Nanobody variants against pyridoxamine 5-phosphate oxidase

The target is pyridoxamine 5-phosphate oxidase from Vibrionaceae.

Target sequence: MNHNLALLPPDEKQKIELDKQASFSVWQVKNALADKSILTHQAKEITDENERAHFIECVEKYSKMMGL

Starting nanobody, numbered sequentially along the chain: DVQLVESGGGLVQPGGSLRLSCAASGFTLDNYAMGWFRQAPGKEREFIGAIYLIVDLAYYADSEQGRFTISRDNSKNTLYLQMNSLRPEDTAVYYCAKGEETRKNNRREENYDYWGQGTLVTVSS

All structures and outcomes here are computed predictions, and none has been checked by experiment.

What does V55T, in the binder's CDR2, do to the starting design? The mutant ranks worse, so the start remains the reference. Threonine replaces one of valine's methyl groups with a hydroxyl, but neither design can be placed reliably on the target, so contacts cannot explain the result.

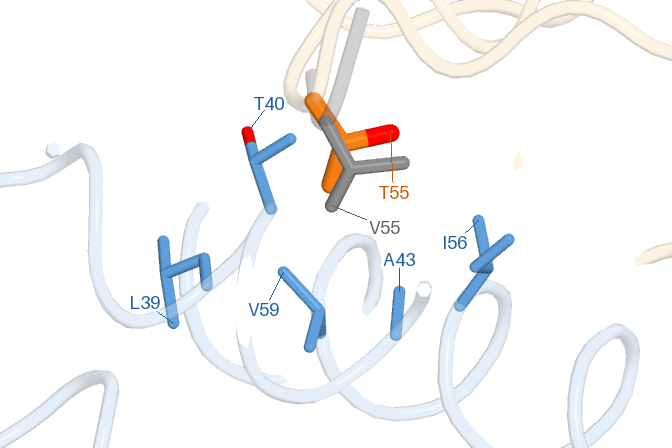
V55T beside target Leu39, Thr40, Ala43 and Ile56, with the old side chain gray, the new one orange and target residues blue. Only one of the repeated predictions is pictured each time, with dashes for its possible hydrogen bonds; only those that persist from model to model count as bonds in the text.

How does N31Y, in CDR1, fare? Predicted binding is greatly improved. With Asn31 the binder has no dependable placement, whereas Tyr31 lies against target Glu60 and Lys64, a helical turn apart. The broad ring probably covers the carbon stems of these charged side chains better than a small amide can. This mutant becomes the reference.

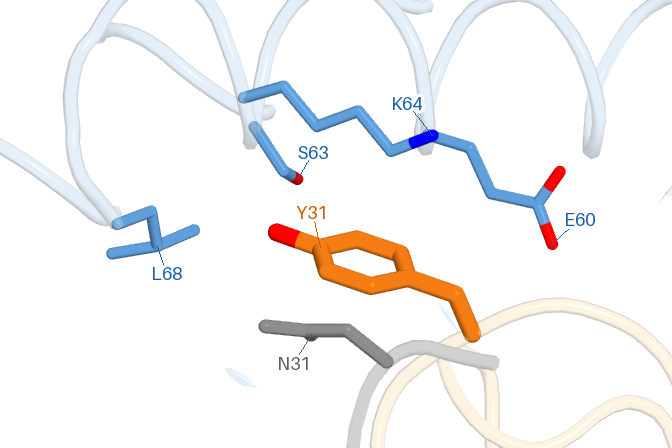
N31Y with target Glu60, Ser63, Lys64 and Leu68.

What happens when V55L lengthens the side chain in CDR2? Computed binding goes down, and Val55 stays. The binder's valine nestles among target Leu39, Ala43 and Ile56, with a backbone hydrogen bond to Thr40. Leucine keeps that bond and touches Leu39, Thr40 and Ile56, but both it and binder Leu57 lose contact with Ala43. Its extra length may hold the loop off the helix.

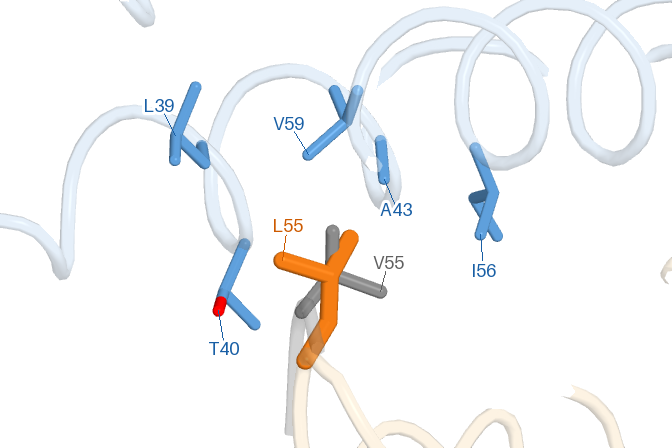
V55L with target Leu39, Thr40, Ala43 and Ile56.

What comes of pairing V55I in CDR2 with K104L in CDR3? The pair is predicted to be strongly damaging and is dropped. Binder residues 55 and 57 again lose target Ala43, while residue 104 trades target Asn50 for Ala53. Binder Thr102 leaves target Ile56, although Tyr31 gains a hydrogen bond to the target's Leu68 backbone. This mutant alone cannot show which change is responsible.

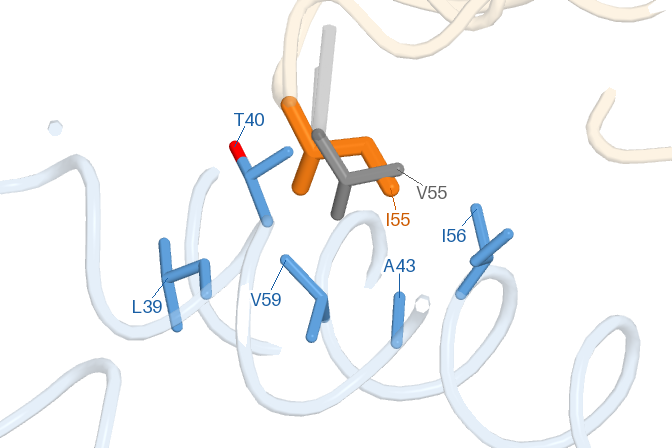
V55I with target Leu39, Ala43, Ile56 and Val59.

How do G99S and R103L, both in CDR3, affect the design? Together they are predicted to be beneficial, and both enter the reference. Binder residue 99 has no lasting target contact in either form, and residue 103 only grazes target Ala53 before and after. Elsewhere, binder Tyr59 now rests against target Arg52 and hydrogen bonds to it. An indirect effect on loop shape is plausible, but neither change can be credited separately.

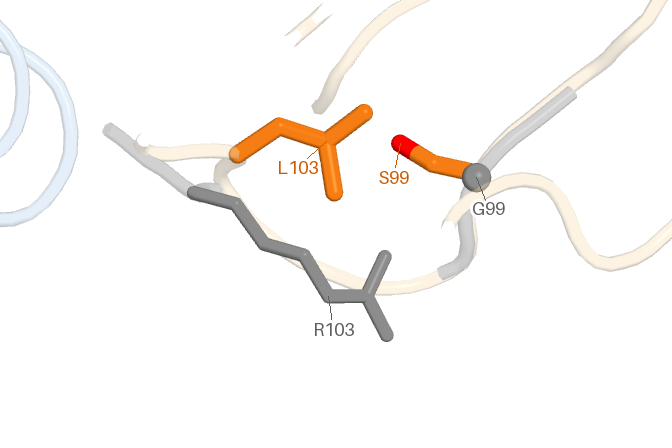
The binder changes R103L and G99S, with no target residue near enough to draw.

What is the effect of Y52F with I54L, both in CDR2? The mutant ranks far worse and is set aside. Binder residue 52 still meets target Ile56, and residue 54 still meets target Val59 and Glu60, so the contacts leave the drop unexplained. The missing hydroxyl, the altered branching or both could matter.

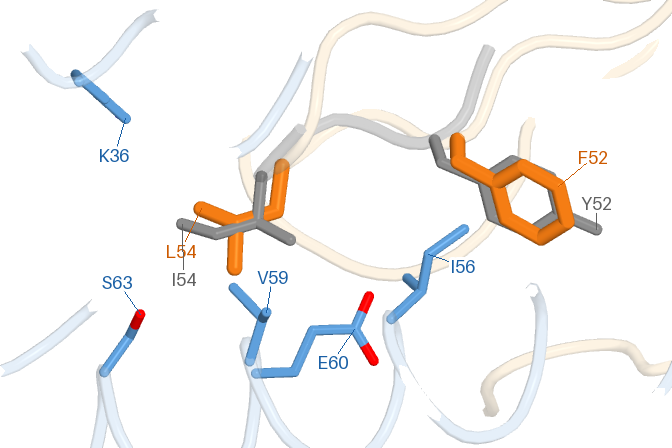
I54L and Y52F with target Ile56, Val59, Glu60 and Ser63.

How does T102K, in CDR3, compare with the reference? Predicted binding is reduced, so threonine is kept. Binder Thr102 sits against target Ile56 and Glu57 and hydrogen bonds to Glu60, while lysine makes no persistent contact. Binder Leu103 takes over at Ile56 and Glu57, and Tyr59 loses its hold on target Arg52. Despite the nearby acidic residues, a short hydroxyl-bearing side chain seems to fit better than a long positive one.

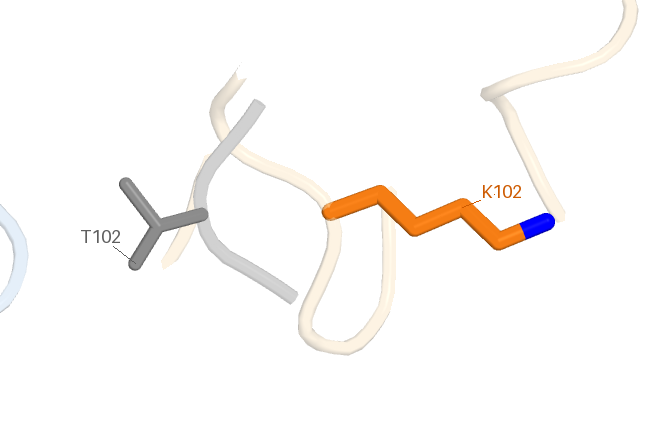
T102K with the old binder laid onto the new pose and no target residue within drawing range.

What follows from I54G in CDR2 together with T102G in CDR3? Computed binding falls sharply, and neither change is kept. Binder residue 54 loses target Val59 and only brushes Glu60. Binder residue 102 loses target Ile56 and the hydrogen bond to Glu60, scarcely reaching Glu57. Binder Tyr32 also stops resting against Glu60, and Tyr59 parts from target Arg52. The glycines probably remove contact surface and loosen the loops.

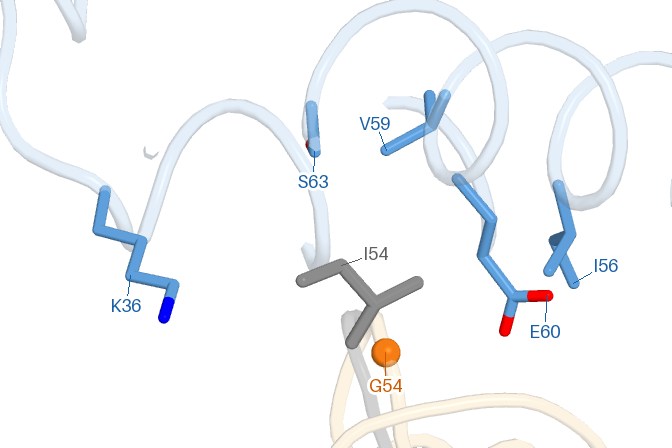
I54G with target Ile56, Val59, Glu60 and Ser63.

Where does Y31R in CDR1, combined with Y52F in CDR2, rank? It ranks far worse than the reference, which stands. Binder Arg31 keeps target Lys64 and adds a hydrogen bond to the Leu68 backbone, but gives up Glu60. Binder Phe52 stays against target Ile56. Losing the ring at position 31 may be costly, though Y52F also appears in an earlier poorly ranked pair and could contribute.

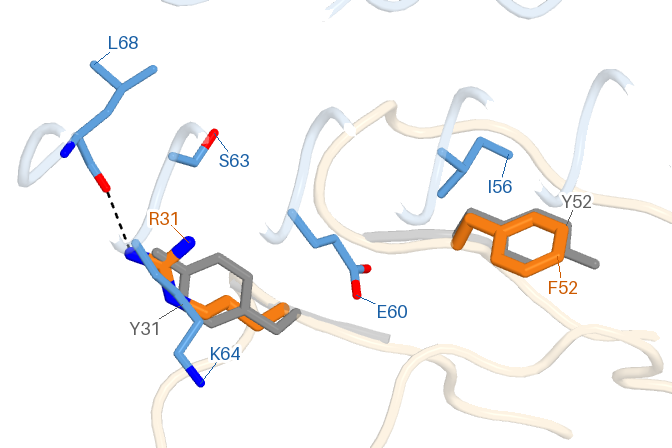
Y31R and Y52F with target Ile56, Glu60, Lys64 and Leu68.

What does V55I do on its own? It is predicted to be highly deleterious, and Val55 is retained. Binder Ile55 keeps target Leu39, Ile56 and the backbone hydrogen bond to Thr40, but exchanges Ala43 for Val59. Binder Tyr31 meanwhile loses target Glu60. This hydrophobic patch appears sensitive to size, and the same change may account for much of the earlier drop with K104L.

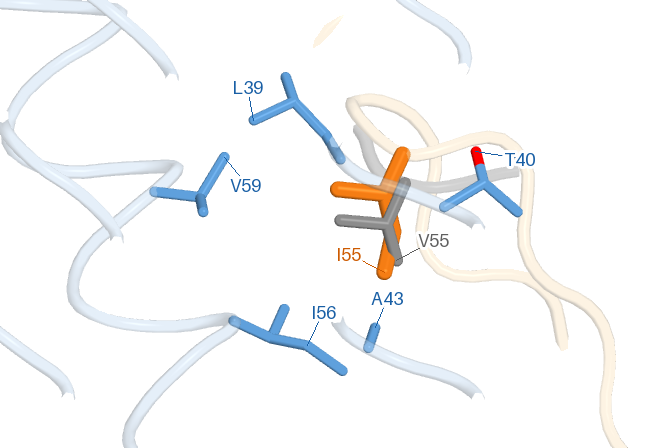
V55I with target Leu39, Thr40, Ala43, Ile56 and Val59.

How does the design respond to I54K, which puts a positive charge in CDR2? The change is predicted to be advantageous and joins the reference. Binder Ile54 touches target Val59 and Glu60, whereas Lys54 runs along Glu60 and Ser63 and hydrogen bonds to the Leu68 backbone. Lysine's carbon chain probably preserves useful contact while its amino group reaches a polar partner that isoleucine cannot use.

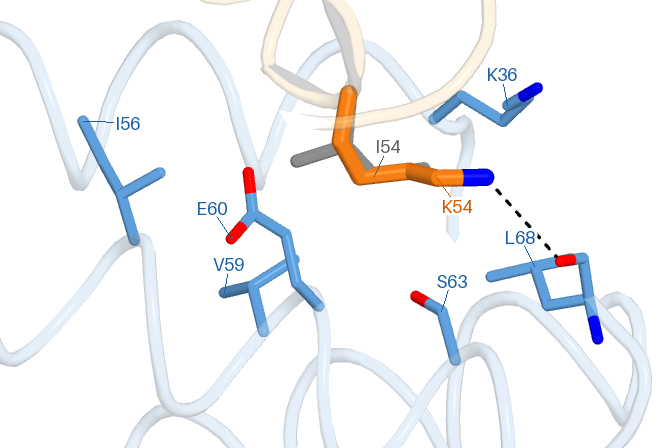
I54K with target Val59, Glu60, Ser63 and Leu68.

What happens with Y52N in CDR2 and K104G in CDR3? Predicted binding is greatly reduced, and the reference is unchanged. Beforehand, binder Tyr52 leans on target Ile56 and binder Lys104 on target Ala53. The mutant has no trustworthy placement from which to read contacts. Both changes remove nonpolar surface, a likely cost, but their shares cannot be separated.

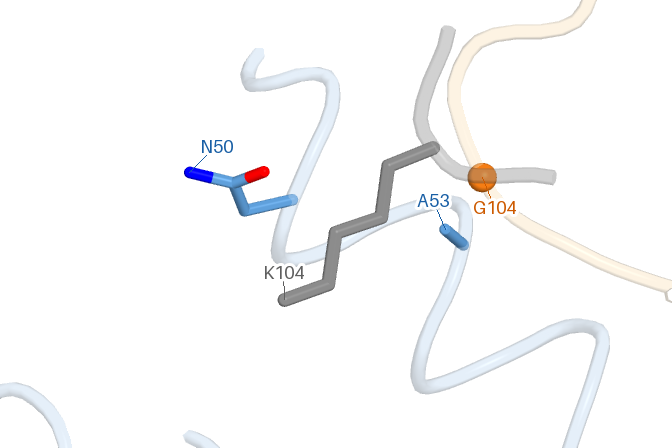
K104G with target Asn50 and Ala53, the mutant laid onto the earlier design's pose.

What does Y31D, an acidic substitution in CDR1, do? Computed binding goes down steeply, so Tyr31 stays. Where the tyrosine covers target Glu60 and Lys64, aspartate finds no stable partner. The binder shifts position, and its Val55 loses target Ala43. Aspartate is probably too short to replace the ring and may be repelled by Glu60.

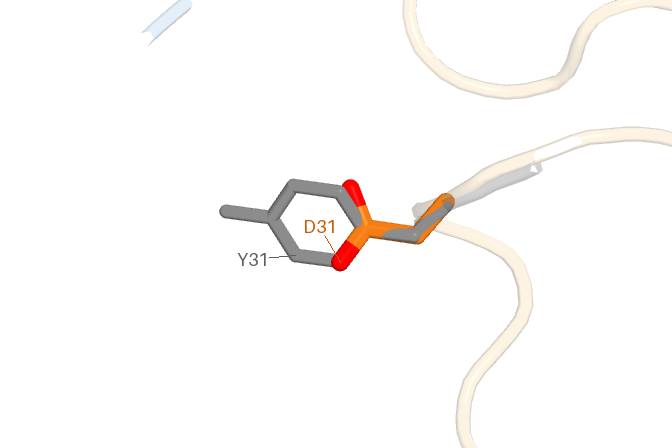
Y31D with the old binder laid onto the new pose and no target residue close enough to show.

How does Y31D fare alongside L103R, which restores the starting residue in CDR3? This mutant ranks far worse and is not carried forward. Binder Asp31 loses target Lys64 and merely skims Glu60, while binder Arg103 hardly reaches target Ala53 and Glu57. Binder Lys54 loses target Ser63 and Leu68, and Tyr59 loses its hydrogen bond to target Arg52. A new salt bridge between binder Arg107 and target Glu49 apparently cannot compensate.

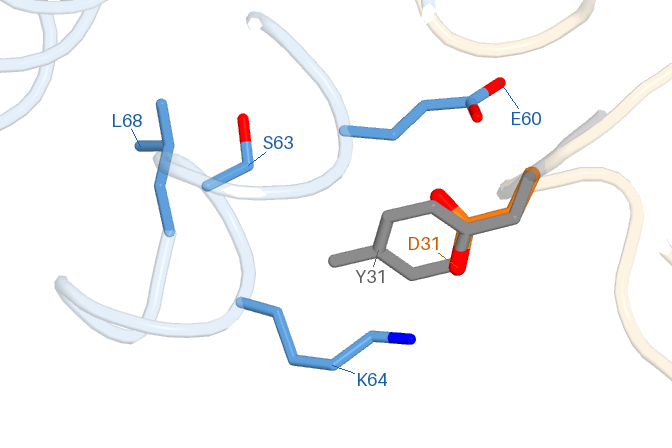
Y31D with target Glu60, Ser63, Lys64 and Leu68.

What results from Y52G in CDR2 plus T102G in CDR3? The combination is predicted to be severely damaging and is discarded. In the reference both binder residues touch target Ile56, and Thr102 also engages target Glu57 and Glu60. With the glycines, the binder's placement becomes uncertain. Stripping away the cover around Ile56 is a plausible cause, though neither change is isolated.

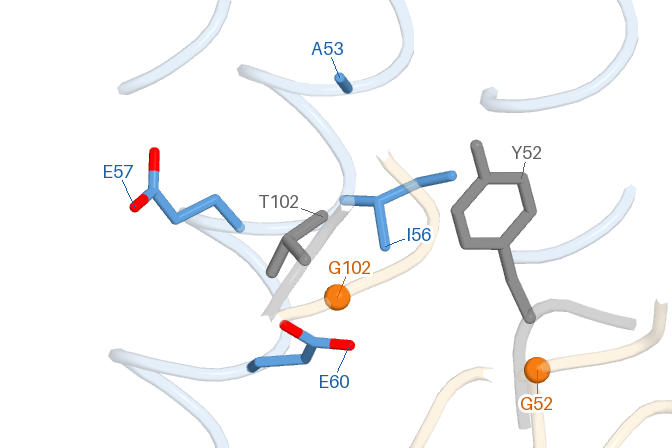
T102G and Y52G with target Ile56, Glu57 and Glu60, the mutant laid onto the earlier design's pose.

What is the effect of K54G in CDR2? Predicted binding is much reduced, and Lys54 remains. Glycine makes only glancing contact with target Val59 and Glu60, giving up lysine's contact with Ser63 and its hydrogen bond to the Leu68 backbone. This suggests that the position needs a side chain long enough to lie along the helix.

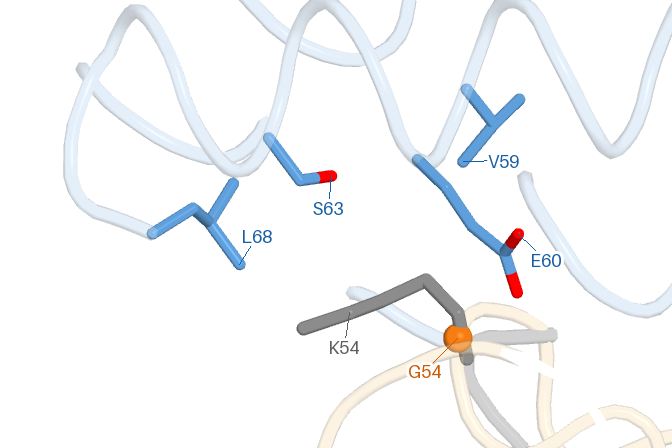
K54G with target Val59, Glu60, Ser63 and Leu68.

The best design carries N31Y, I54K, G99S and R103L. It ranks far better than the start, and its interface is predicted with confidence.

Final sequence: DVQLVESGGGLVQPGGSLRLSCAASGFTLDYYAMGWFRQAPGKEREFIGAIYLKVDLAYYADSEQGRFTISRDNSKNTLYLQMNSLRPEDTAVYYCAKSEETLKNNRREENYDYWGQGTLVTVSS

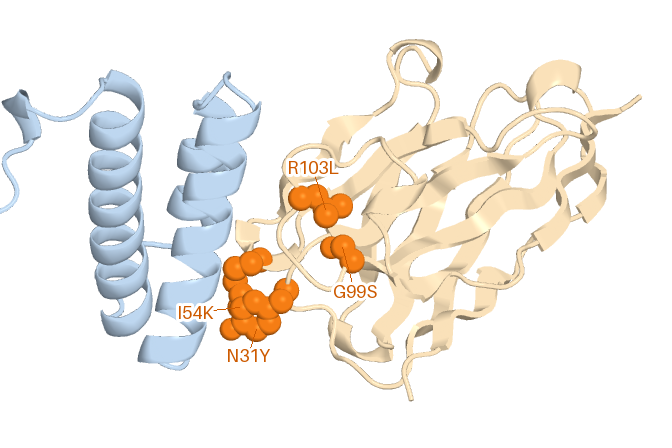
The whole final complex, with the target pale blue, the binder pale orange and the side chains that differ from the start as orange spheres.

On this largely helical site, the predictions favor a binder that surrounds target Ile56 and Glu60 using all three CDRs. The clearest preferences are tyrosine at binder position 31, spanning target Glu60 and Lys64, and lysine at 54, reaching the target's Leu68 backbone. Compact valine at 55 suits the patch around target Leu39 and Ala43, and threonine at 102 supplies a short hydrogen bond donor for Glu60.

Binder Tyr32, Leu57 and Tyr59 extend the modelled interface. Binder Tyr52 and Lys104 also appear worth keeping, though they are only ever changed alongside other residues, and Ser99 and Leu103 are favored as a pair despite little direct contact. The predictions disfavor asparagine or aspartate at 31, glycine at 54, larger or more polar replacements for Val55, and lysine at 102. Fit appears to matter more than charge alone, since lysine near the target's glutamates is favored at one position and disfavored at another.